# Mutating a minibinder against DnaA

The target is the chromosomal replication initiator DnaA from Alphaproteobacteria.

Target sequence: MSSGEPDPPPRPAQPLFGFPSPAAQWTGLVHGPNNAAALRIAARPEGWATPVLCITGPAKCGLSYLAAAWAVRFDGDLLTAPLLARSGLRGLDALAGRHVAVDDADLVVGRHDEVLLSLINLVASGGGRLLLTAHRAPSQWRSVSPDLKSRLNALPVGEIGPPDDDVLRARLQVAAERRYLRLSPEILNYLVPRLELAYEAVENFMDRLSDAVSEHDRAPSMPLARRVLDRMSEPDDDDDAEG

Starting minibinder: MRRRELRRLFGDDDDDYEAFLRYVMGSDYDYFRRKLRESDDGGKFKEIIDMLKNMDFEDALVFAFQLKLAIRKKKRR

This is the structural model for those sequences.
Amino acid sequence: MSSGEPDPPPRPAQPLFGFPSPAAQWTGLVHGPNNAAALRIAARPEGWATPVLCITGPAKCGLSYLAAAWAVRFDGDLLTAPLLARSGLRGLDALAGRHVAVDDADLVVGRHDEVLLSLINLVASGGGRLLLTAHRAPSQWRSVSPDLKSRLNALPVGEIGPPDDDVLRARLQVAAERRYLRLSPEILNYLVPRLELAYEAVENFMDRLSDAVSEHDRAPSMPLARRVLDRMSEPDDDDDAEG
Amino acid sequence: MRRRELRRLFGDDDDDYEAFLRYVMGSDYDYFRRKLRESDDGGKFKEIIDMLKNMDFEDALVFAFQLKLAIRKKKRR
Repeated sequence: MSSGEPDPPPRPAQPLFGFPSPAAQWTGLVHGPNNAAALRIAARPEGWATPVLCITGPAKCGLSYLAAAWAVRFDGDLLTAPLLARSGLRGLDALAGRHVAVDDADLVVGRHDEVLLSLINLVASGGGRLLLTAHRAPSQWRSVSPDLKSRLNALPVGEIGPPDDDVLRARLQVAAERRYLRLSPEILNYLVPRLELAYEAVENFMDRLSDAVSEHDRAPSMPLARRVLDRMSEPDDDDDAEG
Repeated sequence: MRRRELRRLFGDDDDDYEAFLRYVMGSDYDYFRRKLRESDDGGKFKEIIDMLKNMDFEDALVFAFQLKLAIRKKKRR
């Protein structure tokens, strides 16, 4: 390989709706006490002691975003559990020697043990690195195959803890900075209690805000942010949805 | 996105479906297009685009991914 990283793939001409986290980038990940150790390990796949790493964490800790950002950062392939299950074994050997991330990897276990086991074996023999994300540790995945169960019990596991409010607030800040938006503290204080701060919702809000800012050639303002949030039709927790 | 045809997401602009394929296939896309041009003068690519327009998102993703894998195997030969 040359001394540099491979170039990222070109971005599509238009946004890809429904594809997992097309806006995900490694620089979009918010680092905090809850994830610093896990992210440090994930950031250096060539330094992993084994070719497979599982990262776990609770809801809203950012596993889907991490898997997607990791795949982009390391020129790898991103799979979801449904995609892997539906695709099955056909052609899977084409992933040998590649970096691969599998989001919600535990969801294939039980009904599709063979596919996951084959992927693990391909990566282990092919010089690539495999990142698995799941909400539960691999020892808790209910495999039917004894071979898969043995492999799962041996996987190294990194844990991400629940994000605190500072981490959730920082997701807004980082998403704005990546789009060259400067949000005032007033706007941030308005959004935090009113917007779900999962990466997908934050990215969607910031895309819409960025479009509105560009169309009006103006800095972000409280009236504009309020208008964008209202048009997302998602009321915040202070006022439950009508009904 | 269950039961949403990809056409409802992207409309009828062929360029959006090409961008979808390019995004899923990454670096394998250019090889795919070159091999397809060598064997067919664009008719088969248009058929693929038209097929994508009538798939729901999950099926289209599987199709594009399987195409990526098949092309990657050809590149290794």

Every structure and effect described here comes from computational prediction rather than measurement.

1. We begin with Q66D/K73E, which is predicted to bind far worse than the starting design. Both mutations sit in the binder's fifth helix, where Q66 hydrogen-bonds to target S87 and R90, and K73 forms a salt bridge with target D93. The variant cannot be placed reliably on the target. Aspartate may be too short to replace glutamine, and glutamate would face another acid.

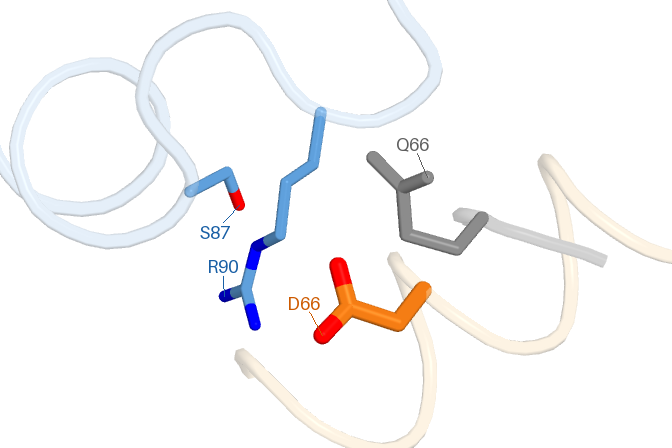
Q66D is shown beside target S87 and R90, with the old side chain gray, the new one orange and target residues blue. In every panel, a dashed line is a polar contact in that particular model; only those that persist from model to model count as bonds in the text.

2. F65I/R76F is also predicted to bind much worse. In the same helix, F65 rests on target L79, L83 and S87, while R76 hydrogen-bonds to the backbone of target A96. No dependable complex emerges. Isoleucine may cover the leucines less well than a ring, and phenylalanine's side chain cannot make that hydrogen bond.

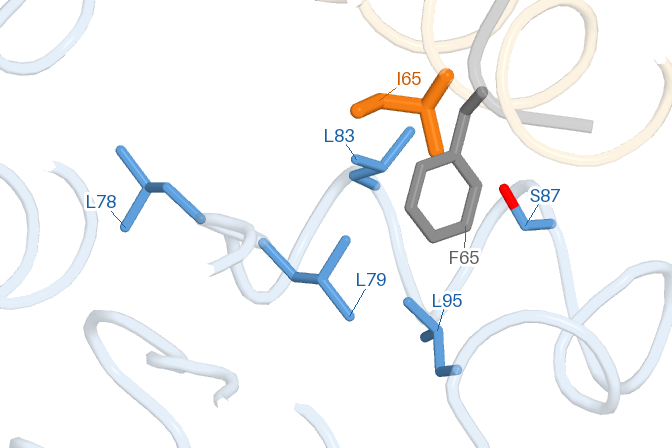
F65I is shown with target L79, L83, S87 and L95.

3. With R22A/Q66D, the prediction is again far worse binding, and the binder's position is uncertain. R22, in the second helix, only grazes target P10. Suspicion therefore falls on Q66D, shared with the first variant: even with an arginine nearby, an acid seems a poor substitute for glutamine's longer, hydrogen-bonding amide.

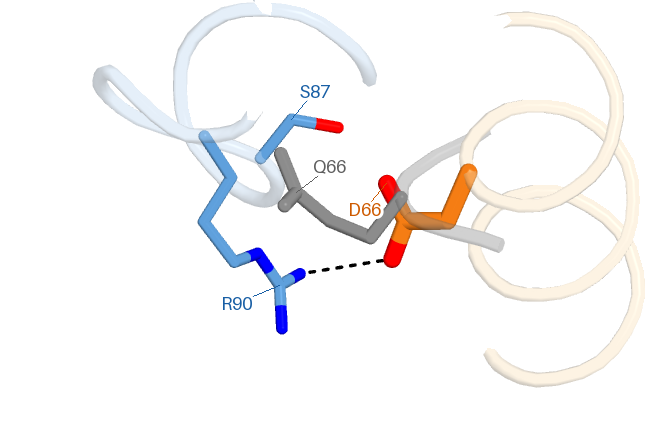
Q66D is shown against target S87 and R90.

4. L9F/F57Y is predicted to bind better and becomes the working design. The binder shifts. In its first helix, position 9 goes from brushing target F17 to resting on target A13, while position 57, in the fifth, leaves target F19 for a light touch on L16. Binder F10 now meets target F19, and binder Y23 loses target P22. Aromatic rings may suit this proline-rich, hydrophobic stretch, but we cannot credit either mutation alone.

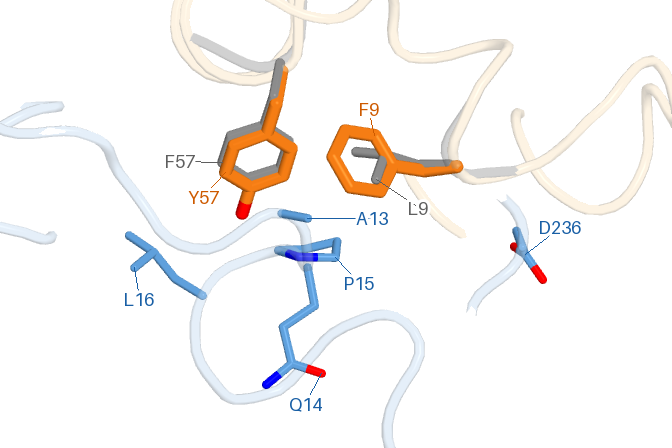
L9F/F57Y is shown near target A13, Q14, P15 and L16, with the old binder laid onto the new pose.

5. Next is F9M/V62K, predicted to bind far worse than the working design, with no trustworthy pose. Binder F9 had touched target A13, and V62, in the fifth helix, had lain against target R86. Lysine would bring a positive charge up to that arginine, a plausible source of trouble.

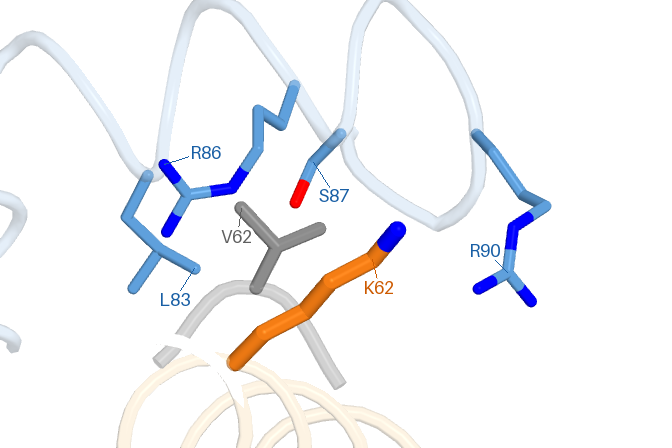
V62K is shown among target L83, R86, S87 and R90.

6. A19R/R72I is predicted to bind far better, and we carry both mutations forward. Binder position 19, in the second helix, touches target F19 before and after. In the fifth, R72 had paired with target D77 but sat close to the positive target R98. Isoleucine gives up the salt bridge and keeps the contacts with target A94 and R98, and binder D28 now pairs with R98. Relief of repulsion may contribute, although binder K68 and K75 now lie near R98 too.

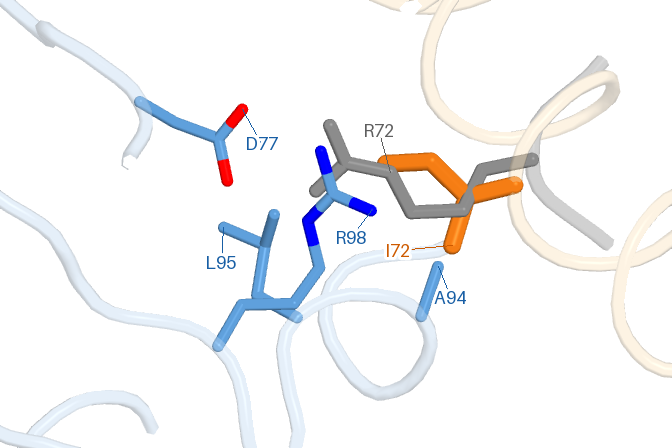
R72I is shown with target D77, A94, L95 and R98.

7. V62A/K68R looks conservative, yet it is predicted to bind much worse. Alanine still touches target R86 but no longer S87. Arginine at 68, further along the helix, keeps the salt bridge to target D77 with less close packing. The binder moves, and its F65 and Q66 also lose target S87, suggesting that valine's bulk may help seat the helix.

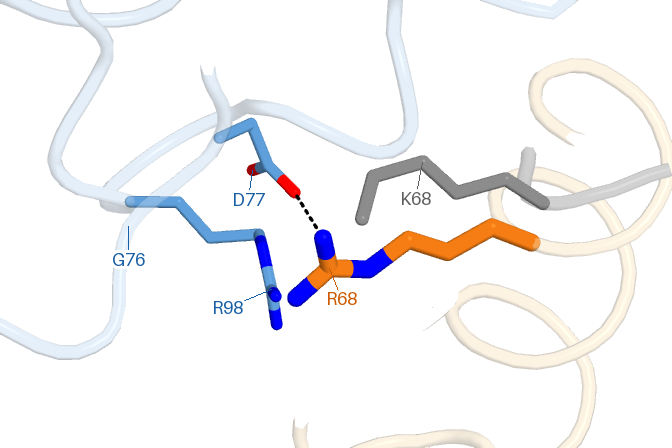
K68R is shown beside target G76, D77 and R98.

8. For F9L/D16N, predicted binding is about the same, so the working design stays. Binder F9, by now resting on target L16, gives way to a leucine without a lasting contact. Position 16, in the second helix, loses a faint touch on target F19, which binder Y23 picks up. These peripheral contacts seem dispensable.

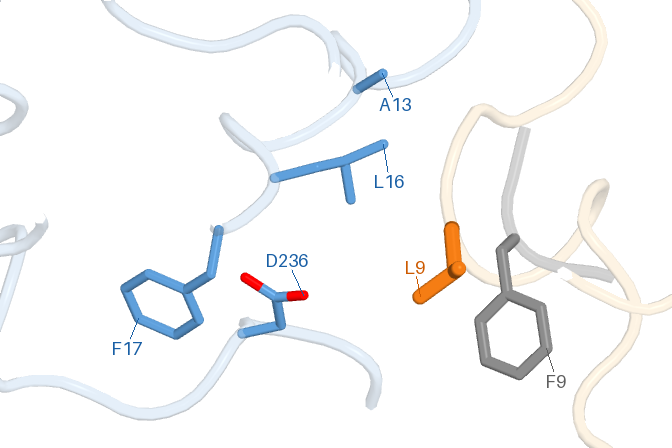
F9L is shown near target A13, L16 and F17.

9. Y23R/L69F is predicted to bind worse. Arginine reaches target F19 from the second helix, where Y23 had no stable contact. In the fifth helix, phenylalanine meets the same target G91, A94 and L95 as leucine did, but binder F65 and Q66 lose target S87. The larger ring may fit this patch awkwardly and displace its neighbors.

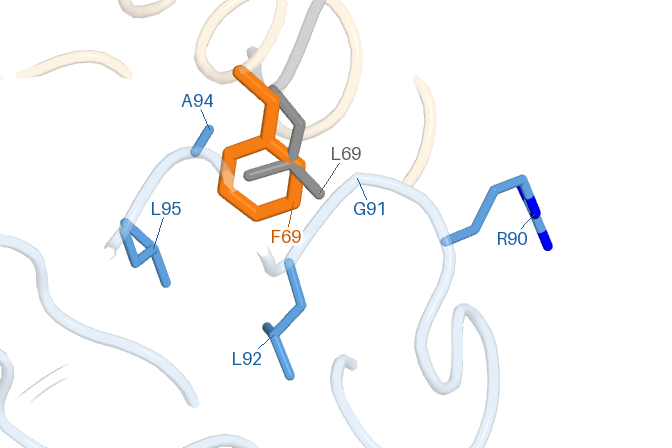
L69F is shown against target G91, A94 and L95.

10. Much worse binding is predicted for D28Q/K73V. Each mutation removes a salt bridge. Position 28, in the third helix, now only skims target R98, and valine at 73 keeps target A94 but cannot pair with D93. The pose changes too. Losing those pairs probably outweighs relieving the repulsion between binder D28 and target D77.

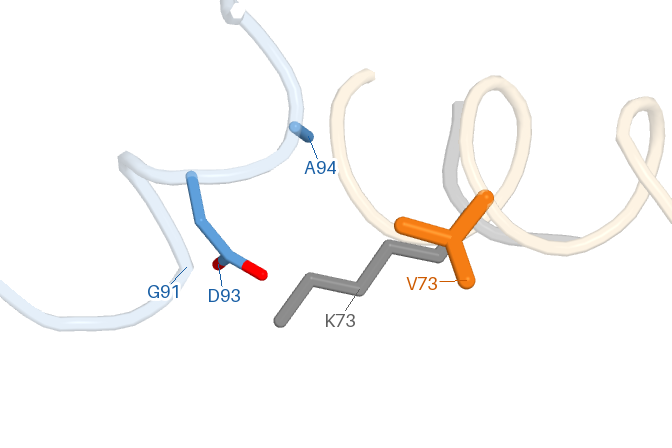
K73V is shown with target G91, D93 and A94.

11. E58W/L61V is predicted to bind better and becomes our working design. Early in the fifth helix, E58 had formed a salt bridge with target R86; tryptophan instead spreads across target F17, P82, L83 and R86. Position 61 trades a slight touch on target L83 for packing against F19, which binder Y23 also regains. Binder D59 loses its own bridge to R86, so the added hydrophobic contact appears to be worth more than both charge pairs.

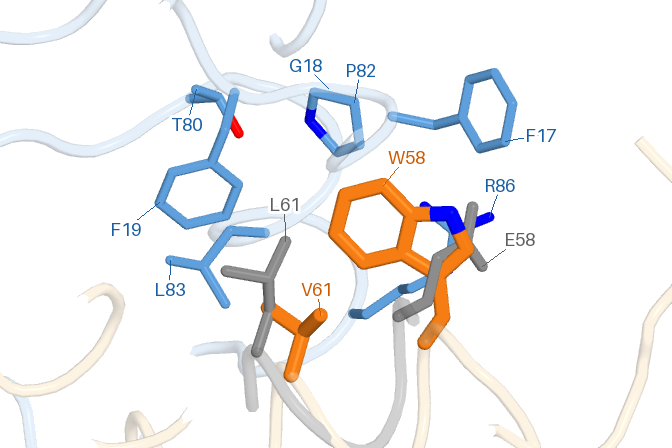
E58W/L61V is shown among target F17, F19, P82, L83 and R86.

12. D16E/R76A leaves predicted binding essentially unchanged and is not kept. Neither acid at binder position 16 holds a contact. Alanine gives up the hydrogen bonds from R76 to the backbone of target A94 and A96, so those bonds at the helix's end seem to add little. In hindsight, this makes F65I the likelier problem in the second variant.

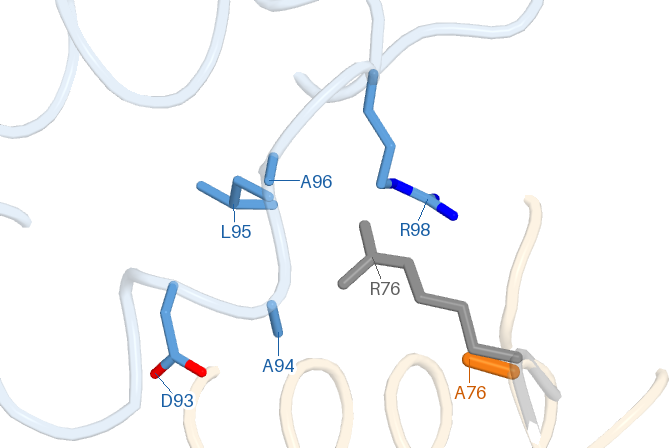
R76A is shown near target A94, L95 and A96.

13. F9N/F10W is predicted to bind about as well as the working design, which we keep. By this stage neither phenylalanine in the first helix has a persistent contact, and asparagine makes none. The binder shifts, its W10 meets target F19, and its Y17 meets target L16. The contacts do not explain why these additions bring no gain.

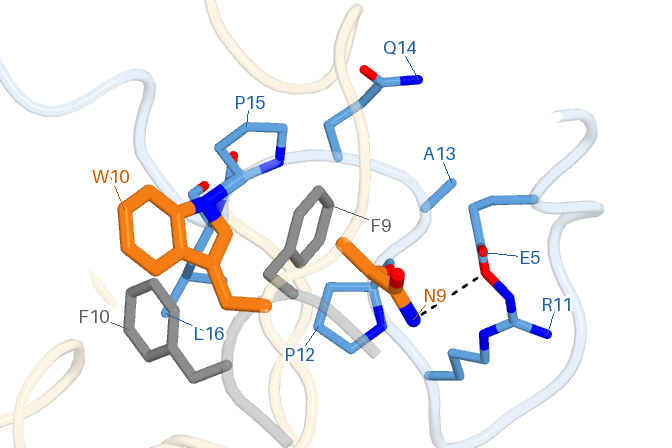
F9N/F10W is shown beside target P12, A13, P15 and L16.

14. D13Y/F65S is predicted to bind far worse, and no reliable complex forms in the model. Binder D13 lies in a loop with no regular target contact, whereas F65 covers target L79, L83 and S87. Small, polar serine would leave those leucines uncovered, making it the probable cause.

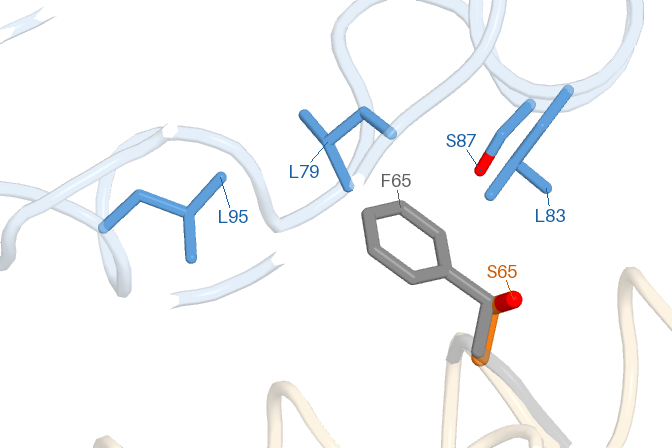
F65S is shown near target L79, L83 and S87, with the variant laid onto the earlier design's pose.

15. For D28Q/V62H, the prediction is much worse binding. Glutamine again forfeits the salt bridge to target R98. Histidine keeps valine's contacts with target R86 and S87 and adds a hydrogen bond to S87, while binder D59 recovers its bridge to R86. However, binder Q66 loses S87 and binder W58 loses R86. Histidine may gain its bond at its neighbors' expense.

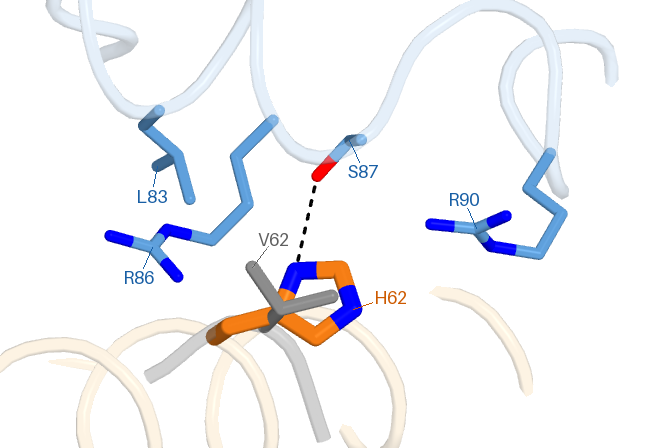
V62H is shown among target L83, R86, S87 and R90.

16. Y57Q/L69I is predicted to bind far worse. Y57 now lies on target L16 and F17 and hydrogen-bonds to the F17 backbone; glutamine retains only L16. Isoleucine keeps leucine's three target partners, but the binder shifts, breaking the links from its Q66 to target S87 and its K73 to target D93. The missing ring or isoleucine's different branching could each be responsible.

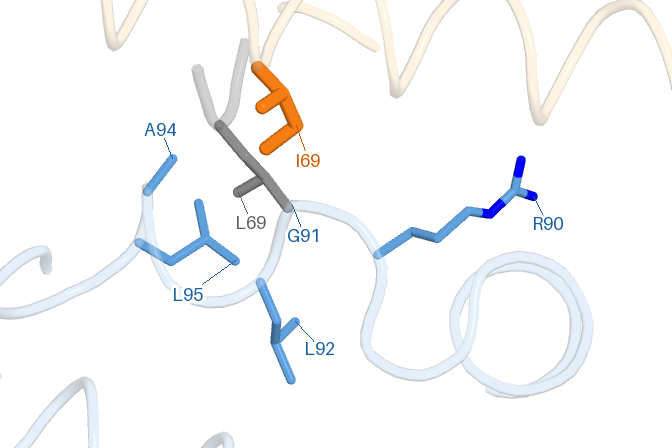
L69I is shown against target G91, A94 and L95.

17. F65S/L69F is likewise predicted to bind much worse, with no convincing placement on the target. These binder positions, a helical turn apart, had covered target L79, L83 and S87, and G91, A94 and L95, respectively. Extra bulk at 69 apparently cannot replace the ring at 65.

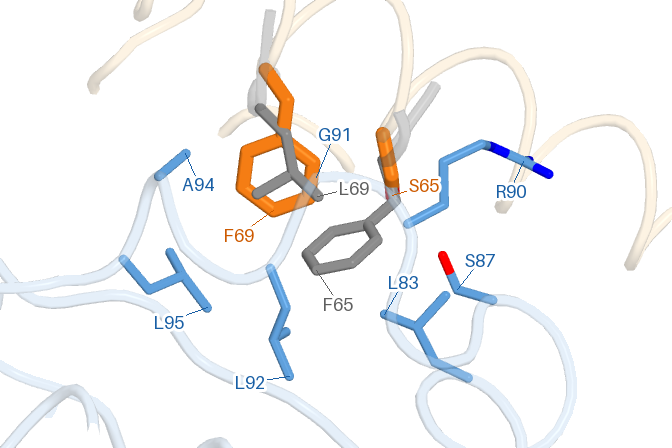
F65S/L69F is shown near target L83, S87, G91, A94 and L95, with the variant laid onto the earlier design's pose.

18. F20H/K73E is predicted to bind worse. Position 20, in the second helix, has no sustained target contact either way. Glutamate at 73 still touches target A94 and adds a hydrogen bond to its backbone, but it faces target D93 with a like charge, and the binder shifts. Turning a salt bridge into repulsion is the likeliest explanation.

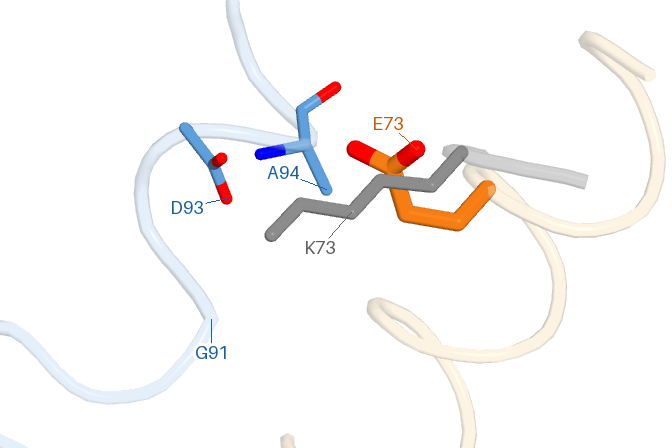
K73E is shown with target G91, D93 and A94.

The best design overall is variant 11, carrying L9F/A19R/F57Y/E58W/L61V/R72I. It is predicted to bind far better than the start, and its interface is modelled with confidence.

Final sequence: MRRRELRRFFGDDDDDYERFLRYVMGSDYDYFRRKLRESDDGGKFKEIIDMLKNMDYWDAVVFAFQLKLAIIKKKRR

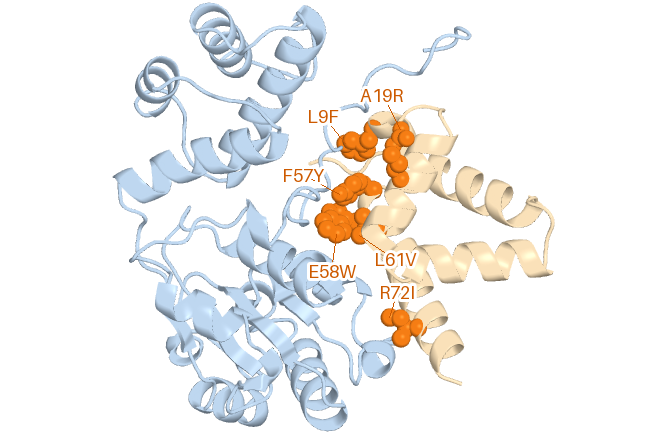
The final complex shows the target in pale blue, the binder in pale orange and the side chains that differ from the start as orange spheres.

So what does this target want? Mutations came in pairs, so single-position preferences are inferences. The predictions favor a hydrophobic face on the binder's fifth helix: an aromatic ring at 65 over target L79 and L83, compact valine at 62 against R86 and S87, and leucine at 69 on G91, A94 and L95. At one end they favor Y57, W58 and V61, with Y23 from the second helix, gathering around the target's L16, F17 and F19. At the other they favor an uncharged, hydrophobic residue at 72 beside target R98.

Around that face, the predictions favor binder Q66 hydrogen-bonding to target S87 and R90, and three charge pairs: binder D28 with target R98, K68 with D77, and K73 with D93. Binder positions 9, 10, 16 and 76 appear more forgiving. The changes to avoid, by these predictions, are shrinking 65, reshaping 62 or 69, placing an acid at 66 or 73, and removing the charge at 28.